Student: Which surface of the target, a thiol-disulfide isomerase/thioredoxin, does this 80-residue minibinder cover?

The target is: MRQQPDGTGGARLDPTALGIGALGRRATLVQFSSAFCQPCRATRRILHEVSAMVAGVGHAEIDAEEHLGLVRELDIVRTPAVLVLDAAGREVGRAYGQPRTADVIAALGAAVAEGEEGEEGDPADGGGGAARAASPDSAPPPRD

The starting binder is: SIFEEAMLSMSPDEFKEWLKEETANMSKEEVIELMLEQLGGEDDFNPKDLLEQAPNIGVEELKDKFVFYMMLKRKRRLRQ

Predicted structure:
Amino acid sequence: MRQQPDGTGGARLDPTALGIGALGRRATLVQFSSAFCQPCRATRRILHEVSAMVAGVGHAEIDAEEHLGLVRELDIVRTPAVLVLDAAGREVGRAYGQPRTADVIAALGAAVAEGEEGEEGDPADGGGGAARAASPDSAPPPRD
Amino acid sequence: SIFEEAMLSMSPDEFKEWLKEETANMSKEEVIELMLEQLGGEDDFNPKDLLEQAPNIGVEELKDKFVFYMMLKRKRRLRQ
Repeated sequence: MRQQPDGTGGARLDPTALGIGALGRRATLVQFSSAFCQPCRATRRILHEVSAMVAGVGHAEIDAEEHLGLVRELDIVRTPAVLVLDAAGREVGRAYGQPRTADVIAALGAAVAEGEEGEEGDPADGGGGAARAASPDSAPPPRD
Repeated sequence: SIFEEAMLSMSPDEFKEWLKEETANMSKEEVIELMLEQLGGEDDFNPKDLLEQAPNIGVEELKDKFVFYMMLKRKRRLRQ
């Protein structure tokens, strides 16, 4: 049984270590993808659409084949892998395979609600990191 | 198969190096065939994507991808 790291309350994912720009202000959807992964394209679209619907939610895609250290550290066991990070960068949810849109929305709702309990903020304040959290163009080789 | 035996019996670093040695002299066609045989039943690997993309991927890059998928497969098998 794998245990959470001590000290800081769950594994905290640094956006620099993830190779992404910045965390979303309220939550971040992180996708690990690979070259021979047909559901990765649909997953990217789902996560992009959901992140666009909810203010303050970022979406980042990491090429697992180019980030083997992260794959090992995070114990990624297949692609696509979808991680939900809260505002502090802590992993609060994970799924493997193409997620259902409704499941992504529910997981974001839980992540955002927990962050807002500790921060009586302006939830309509546009996503501080969402536009900046766009994945670099590290997509797999041509899909066609 | 010798790949499944190695996967379950070697440490991660040993298995990774063993895979590199076993594929070192393989042609692209041999690597493709091996990938289909060893990974074709895995949920994170689509044979159609391999066959469509492989003509545009060099043999050494394809070997690196084979190692990537086999290391993930190993993790899944050892969790069971």

Tutor: It covers two target loops, S34 to Q38 and D75 to T79, plus the helical residues A64, E65, L68, V71 and R72. The structures and binding changes we discuss are computational predictions, not experimental observations. Each design is compared with the best so far, its parent sequence.

Student: What happens with L72A and R79Q?

Tutor: The design greatly underperforms in silico. In the parent sequence, both helix 5 residues rest against target V77, and R79 forms a salt bridge with target D75. No reliable pose emerges, so lost packing and charge pairing are only a likely explanation.

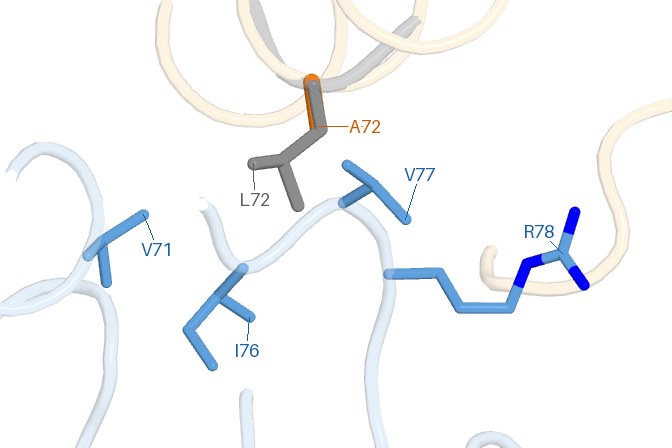
L72A is overlaid on the earlier pose near target V71 and I76 to R78, with the old side chain gray, the new orange and the target blue. Here and below, any dashes link polar atoms that lie close in one sampled model; the discussion ignores those that don't recur across predictions.

Student: And D43E with K75H?

Tutor: This pair underperforms in silico. Binder K75, in helix 5, forms a salt bridge with target D75 and hydrogen bonds to the target backbone at V71 and I76. The shorter histidine hydrogen-bonds to D75 and still touches target V77, but loses both backbone bonds. Loop residue 43 also loses its faint contact with target R78, so either substitution may contribute.

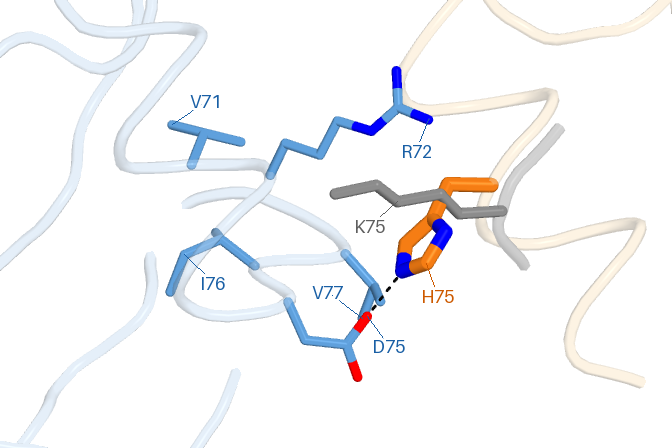
K75H is shown with target V71, D75, I76 and V77.

Student: How about N46F with L62E?

Tutor: It underperforms by a wide margin in silico, and its placement is uncertain. Binder loop residue N46 normally hydrogen-bonds to target Q38 and the F36 backbone, while L62 in helix 5 touches F36. Removing a polar side chain and putting charge beside that ring could both be costly.

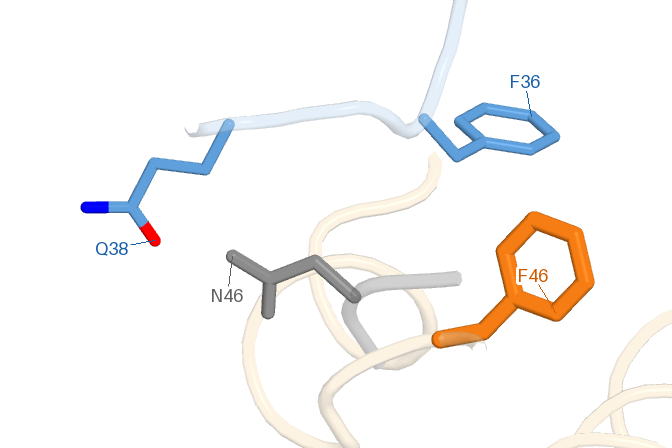
N46F is overlaid on the earlier pose beside target F36 and Q38.

Student: What does D49F do?

Tutor: It outperforms the parent sequence in silico and is carried forward. In helix 4, aspartate touches target F36 and hydrogen-bonds to the Q38 backbone. Phenylalanine gives up that bond but lies against F36, C37 and Q38, suggesting that nonpolar coverage matters more here. Binder Y69 also gains contacts with target S34 and A35, while binder K65 loses its contact with A35.

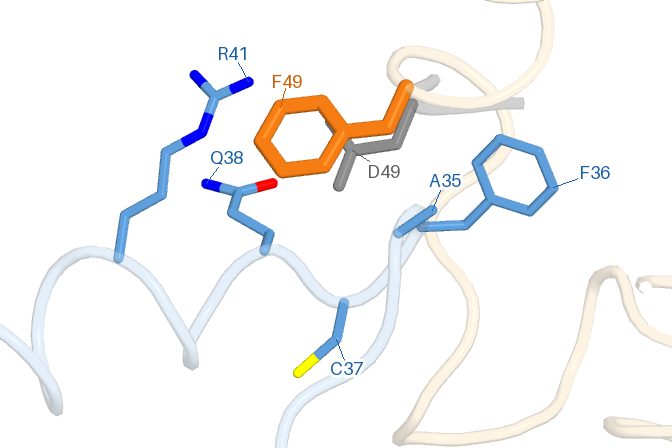
D49F is shown with target F36, C37 and Q38.

Student: What about L50F with K65L?

Tutor: In silico it underperforms badly, with no dependable pose. Binder L50 in helix 4 and K65 in helix 5 both flank target F36 in the parent sequence, and K65 pairs with target E65. Leucine cannot make that salt bridge, and phenylalanine may crowd the site.

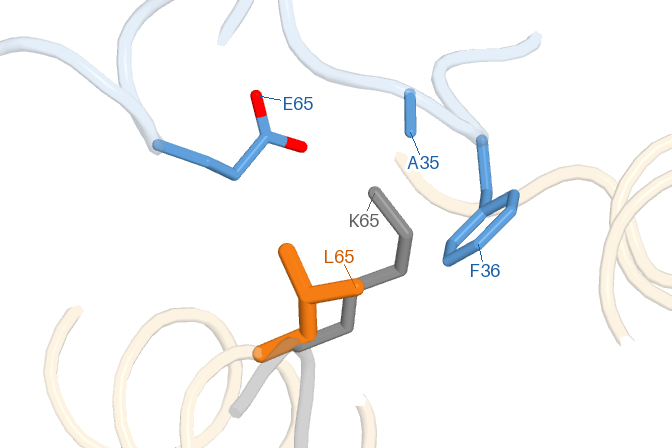
K65L is shown with target A35, F36 and E65.

Student: And L72F with R79P?

Tutor: That design underperforms in silico. F72 adds target V71 and I76 to the leucine's contacts with V77 and R78, but P79 loses the bridge to target D75 and the packing against V77. Proline can also disturb a helix, so its cost may mask any benefit from the larger ring.

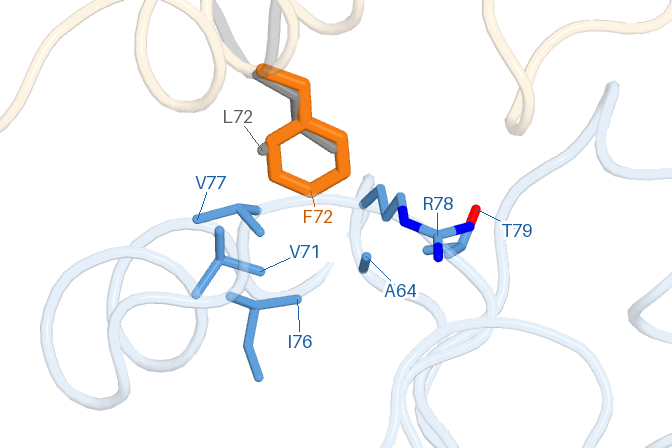
L72F is shown with target V71, I76, V77 and R78.

Student: How do N25G and D43P fare?

Tutor: Together they outperform the parent sequence in silico, and both loop substitutions stay. P43 settles against target R78, where D43 has no lasting contact, and a like-charge encounter between binder R76 and target R78 disappears. Proline may steady the loop. Position 25 makes no stable target contact either way, but its share cannot be separated.

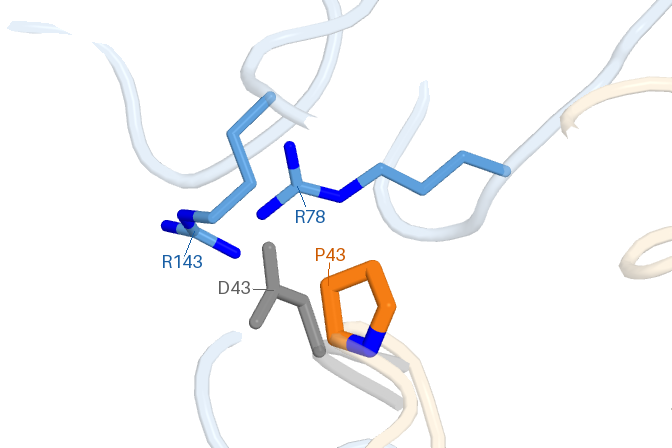
D43P appears near target R78 and R143, with the old binder overlaid on the new pose.

Student: What comes of Y69V with Q80H?

Tutor: The design underperforms sharply in silico and cannot be placed reliably. Y69, in helix 5, packs against target S34 and F36 and hydrogen-bonds to S34 and the backbone of A35 and F36. Valine lacks both its reach and its hydroxyl. Terminal Q80 has no regular partner, making the tyrosine's loss the likelier cause.

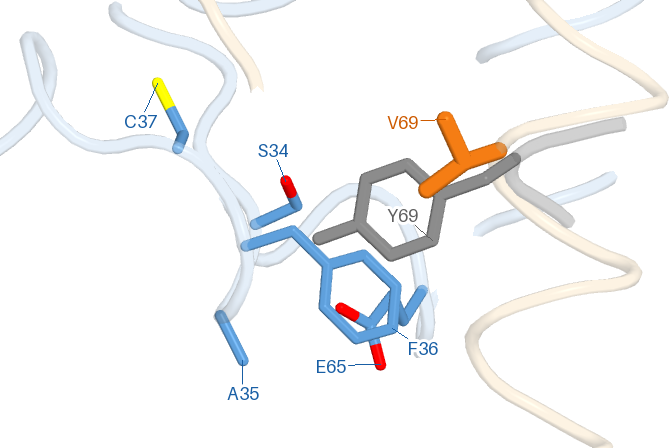
Y69V is shown with target S34, A35 and F36.

Student: And M35I with F68D?

Tutor: It greatly underperforms in silico, leaving no trustworthy pose. Binder M35, in helix 3, normally touches target F36, while F68 in helix 5 covers target S34, A64, E65 and L68. Aspartate plausibly sacrifices that packing and repels E65, though the branched isoleucine may also fit poorly.

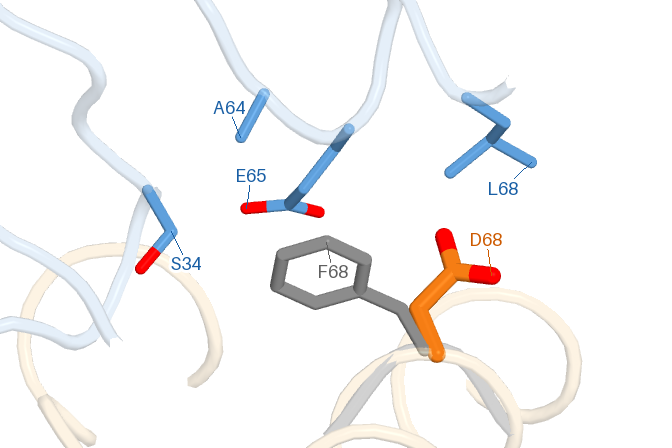
F68D is overlaid on the earlier pose among target S34, A64, E65 and L68.

Student: What if F49D restores the aspartate?

Tutor: The reversal underperforms heavily in silico. D49 hydrogen-bonds to the target backbone at C37 and Q38 and still touches F36 and Q38, but no longer packs against C37. Binder N46 and Y69 lose contacts too. The new bonds probably fail to repay the cost of taking a charge out of water.

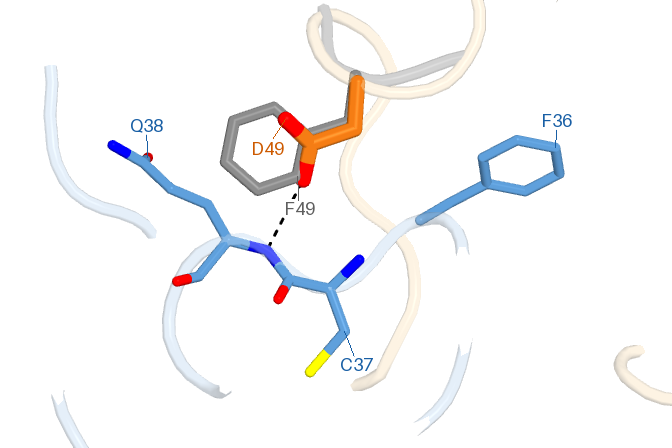
F49D appears beside target F36, C37 and Q38, with the old binder overlaid on the new pose.

Student: What about Y69R with Q80Y?

Tutor: In silico this pair underperforms severely, and the pose is unresolved. Arginine can donate hydrogen bonds, but like valine it lacks the aromatic ring that Y69 sets against the target's S34 to F36 stretch. That may explain both results, although position 80 changes each time.

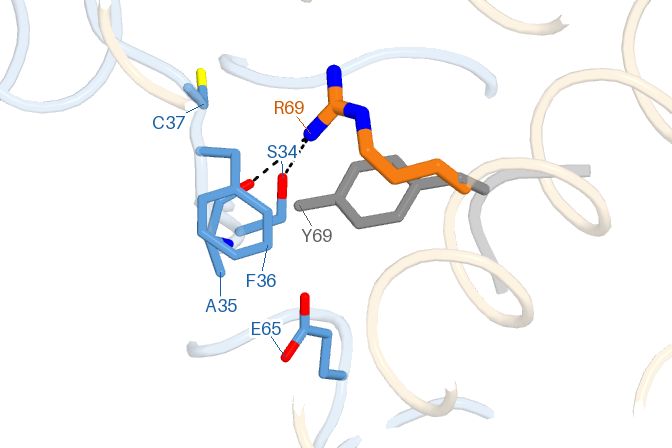
Y69R is shown with target S34, A35 and F36.

Student: And Q53M with N56G?

Tutor: They underperform by a large margin in silico, without a credible pose. Methionine cannot reproduce the hydrogen bond from Q53, in helix 4, to the target A35 backbone. N56 has no persistent target contact, but glycine could loosen its loop.

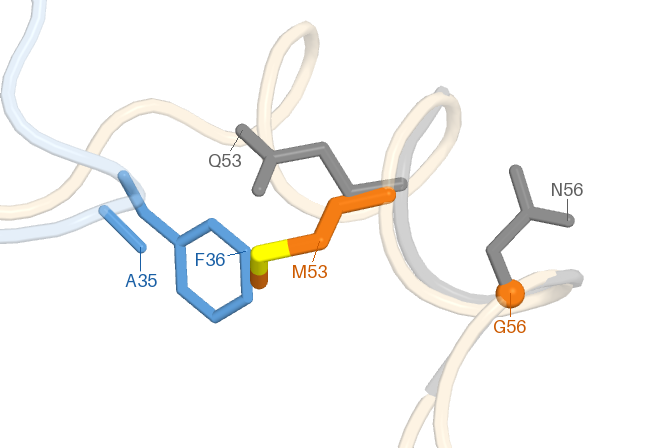
Q53M and N56G are overlaid on the earlier pose with target A35 and F36.

Student: How does K65L do alongside R76L?

Tutor: It underperforms drastically in silico, with no reliable structure for the complex. The salt bridge to target E65 is again impossible. Binder R76, in helix 5, normally lies against target V77 and hydrogen-bonds to its backbone, so both parts of the interface may suffer.

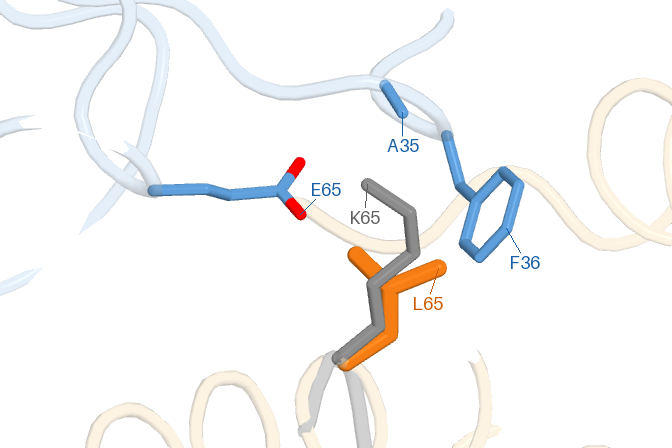
K65L is overlaid on the earlier pose near target A35, F36 and E65.

Student: And M35I with F68K?

Tutor: This design also greatly underperforms in silico and has no clear placement. Lysine might in principle pair with target E65, yet neither charge appears to replace the ring on that patch. Both designs include M35I, however, so position 68 cannot take all the blame.

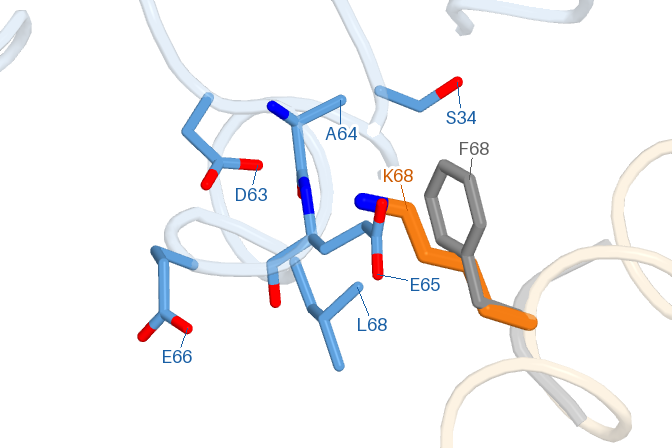
F68K is overlaid on the earlier pose among target S34, A64, E65 and L68.

Student: What happens with N46F and F49D together?

Tutor: The combination underperforms steeply in silico, and its contacts are uncertain. F49D is already very costly alone, so this says little about N46F, although phenylalanine cannot offer a side-chain hydrogen bond to target Q38.

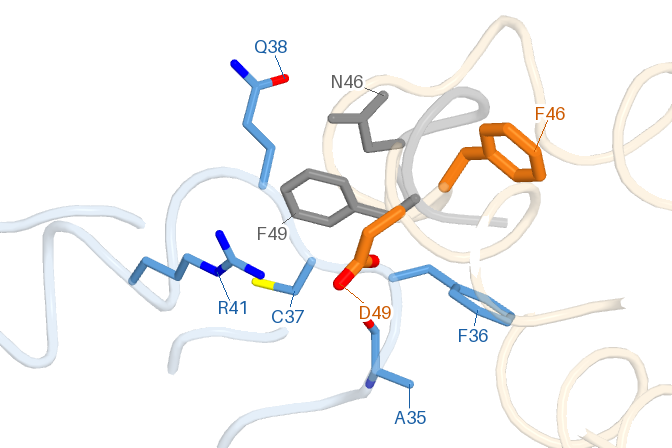
F49D and N46F are overlaid on the earlier pose near target F36, C37 and Q38.

Student: How about L36I with F49L?

Tutor: It outperforms in silico and becomes the parent sequence. L49 covers target F36, C37 and Q38 as phenylalanine does, while binder position 36, in helix 3, has no stable target contact before or after. The contacts do not explain the gain, and either substitution could be responsible.

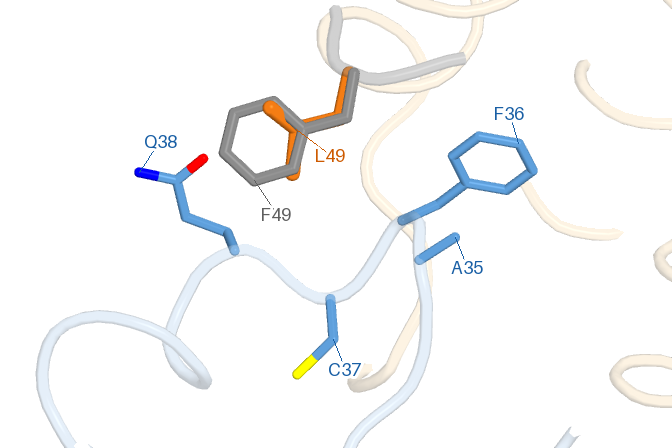
F49L is shown with target F36, C37 and Q38.

Student: And L49D alone?

Tutor: In silico it underperforms by a long way. Aspartate still touches target F36 but exchanges packing against C37 and Q38 for a hydrogen bond to the Q38 backbone. With the earlier swaps, this points to a preference for a hydrophobic side chain, aromatic or not.

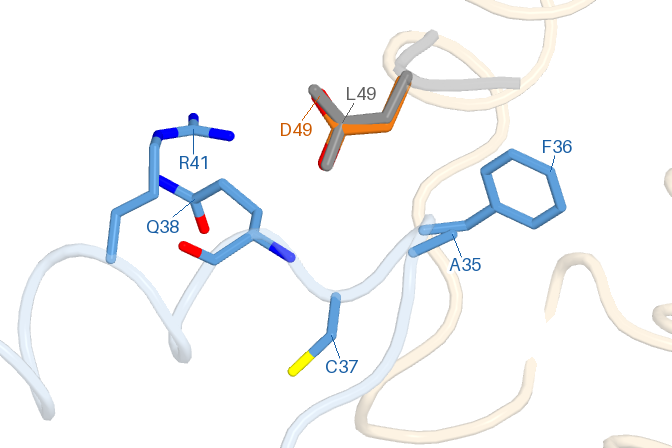
L49D is shown with target F36, C37 and Q38.

Student: What about F45W with L72Y?

Tutor: The pair underperforms badly in silico, yielding no convincing pose. In the parent sequence, loop residue F45 meets target F36 and L72 meets target V77. Both replacements are bulkier and add a polar group, which these nonpolar contacts may not accommodate.

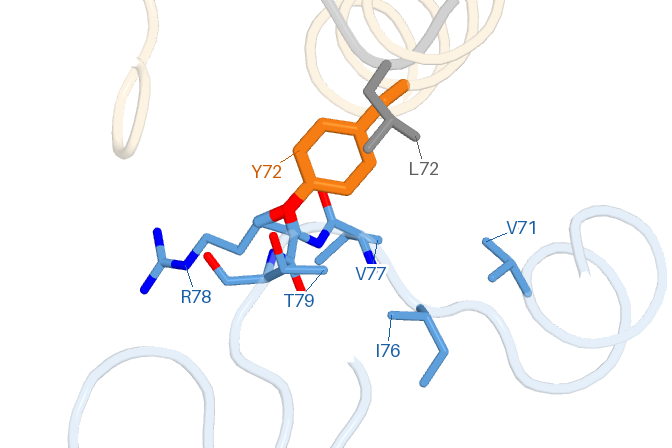
L72Y is shown with target V71 and I76 to T79.

Student: Which design is best overall?

Tutor: The one carrying N25G, L36I, D43P and D49L, which far outperforms the start in silico and has a confidently predicted interface.

Its sequence is: SIFEEAMLSMSPDEFKEWLKEETAGMSKEEVIELMIEQLGGEPDFNPKLLLEQAPNIGVEELKDKFVFYMMLKRKRRLRQ

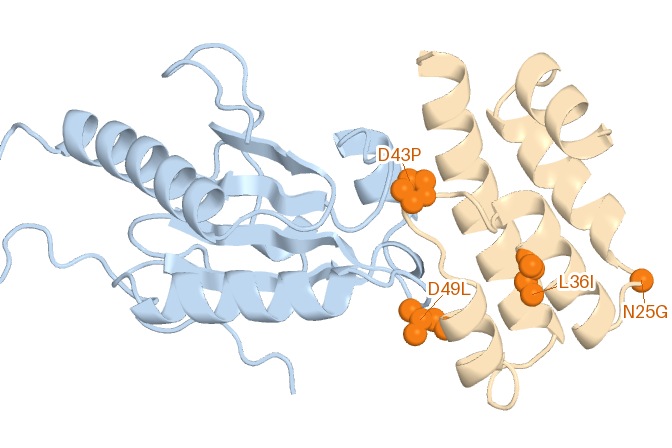
The final complex shows the target in pale blue and the binder in pale orange, with side chains that differ from the start as orange spheres.

Student: So what does this target want from a binder?

Tutor: The predictions favor a largely hydrophobic cradle around target F36, built from binder M35, F45, L49, L50 and I57. The clearest evidence is at position 49, where single substitutions put both leucine and phenylalanine ahead of aspartate. Binder N46, Q53 and Y69 add hydrogen bonds to the same target loop. Nearby, the predictions favor an aromatic binder F68 on the helical patch and a positive K65 facing target E65.

Along the other target loop, they favor binder L72 against V77, P43 against R78, and the long, basic K75, R76 and R79 reaching D75 or the backbone. They argue against aspartate at binder position 49, charge at 68, extra bulk at 45 or 50, and removing the hydrogen-bonding or salt-bridging side chains. Apart from position 49, these lessons rest on paired substitutions and are less certain.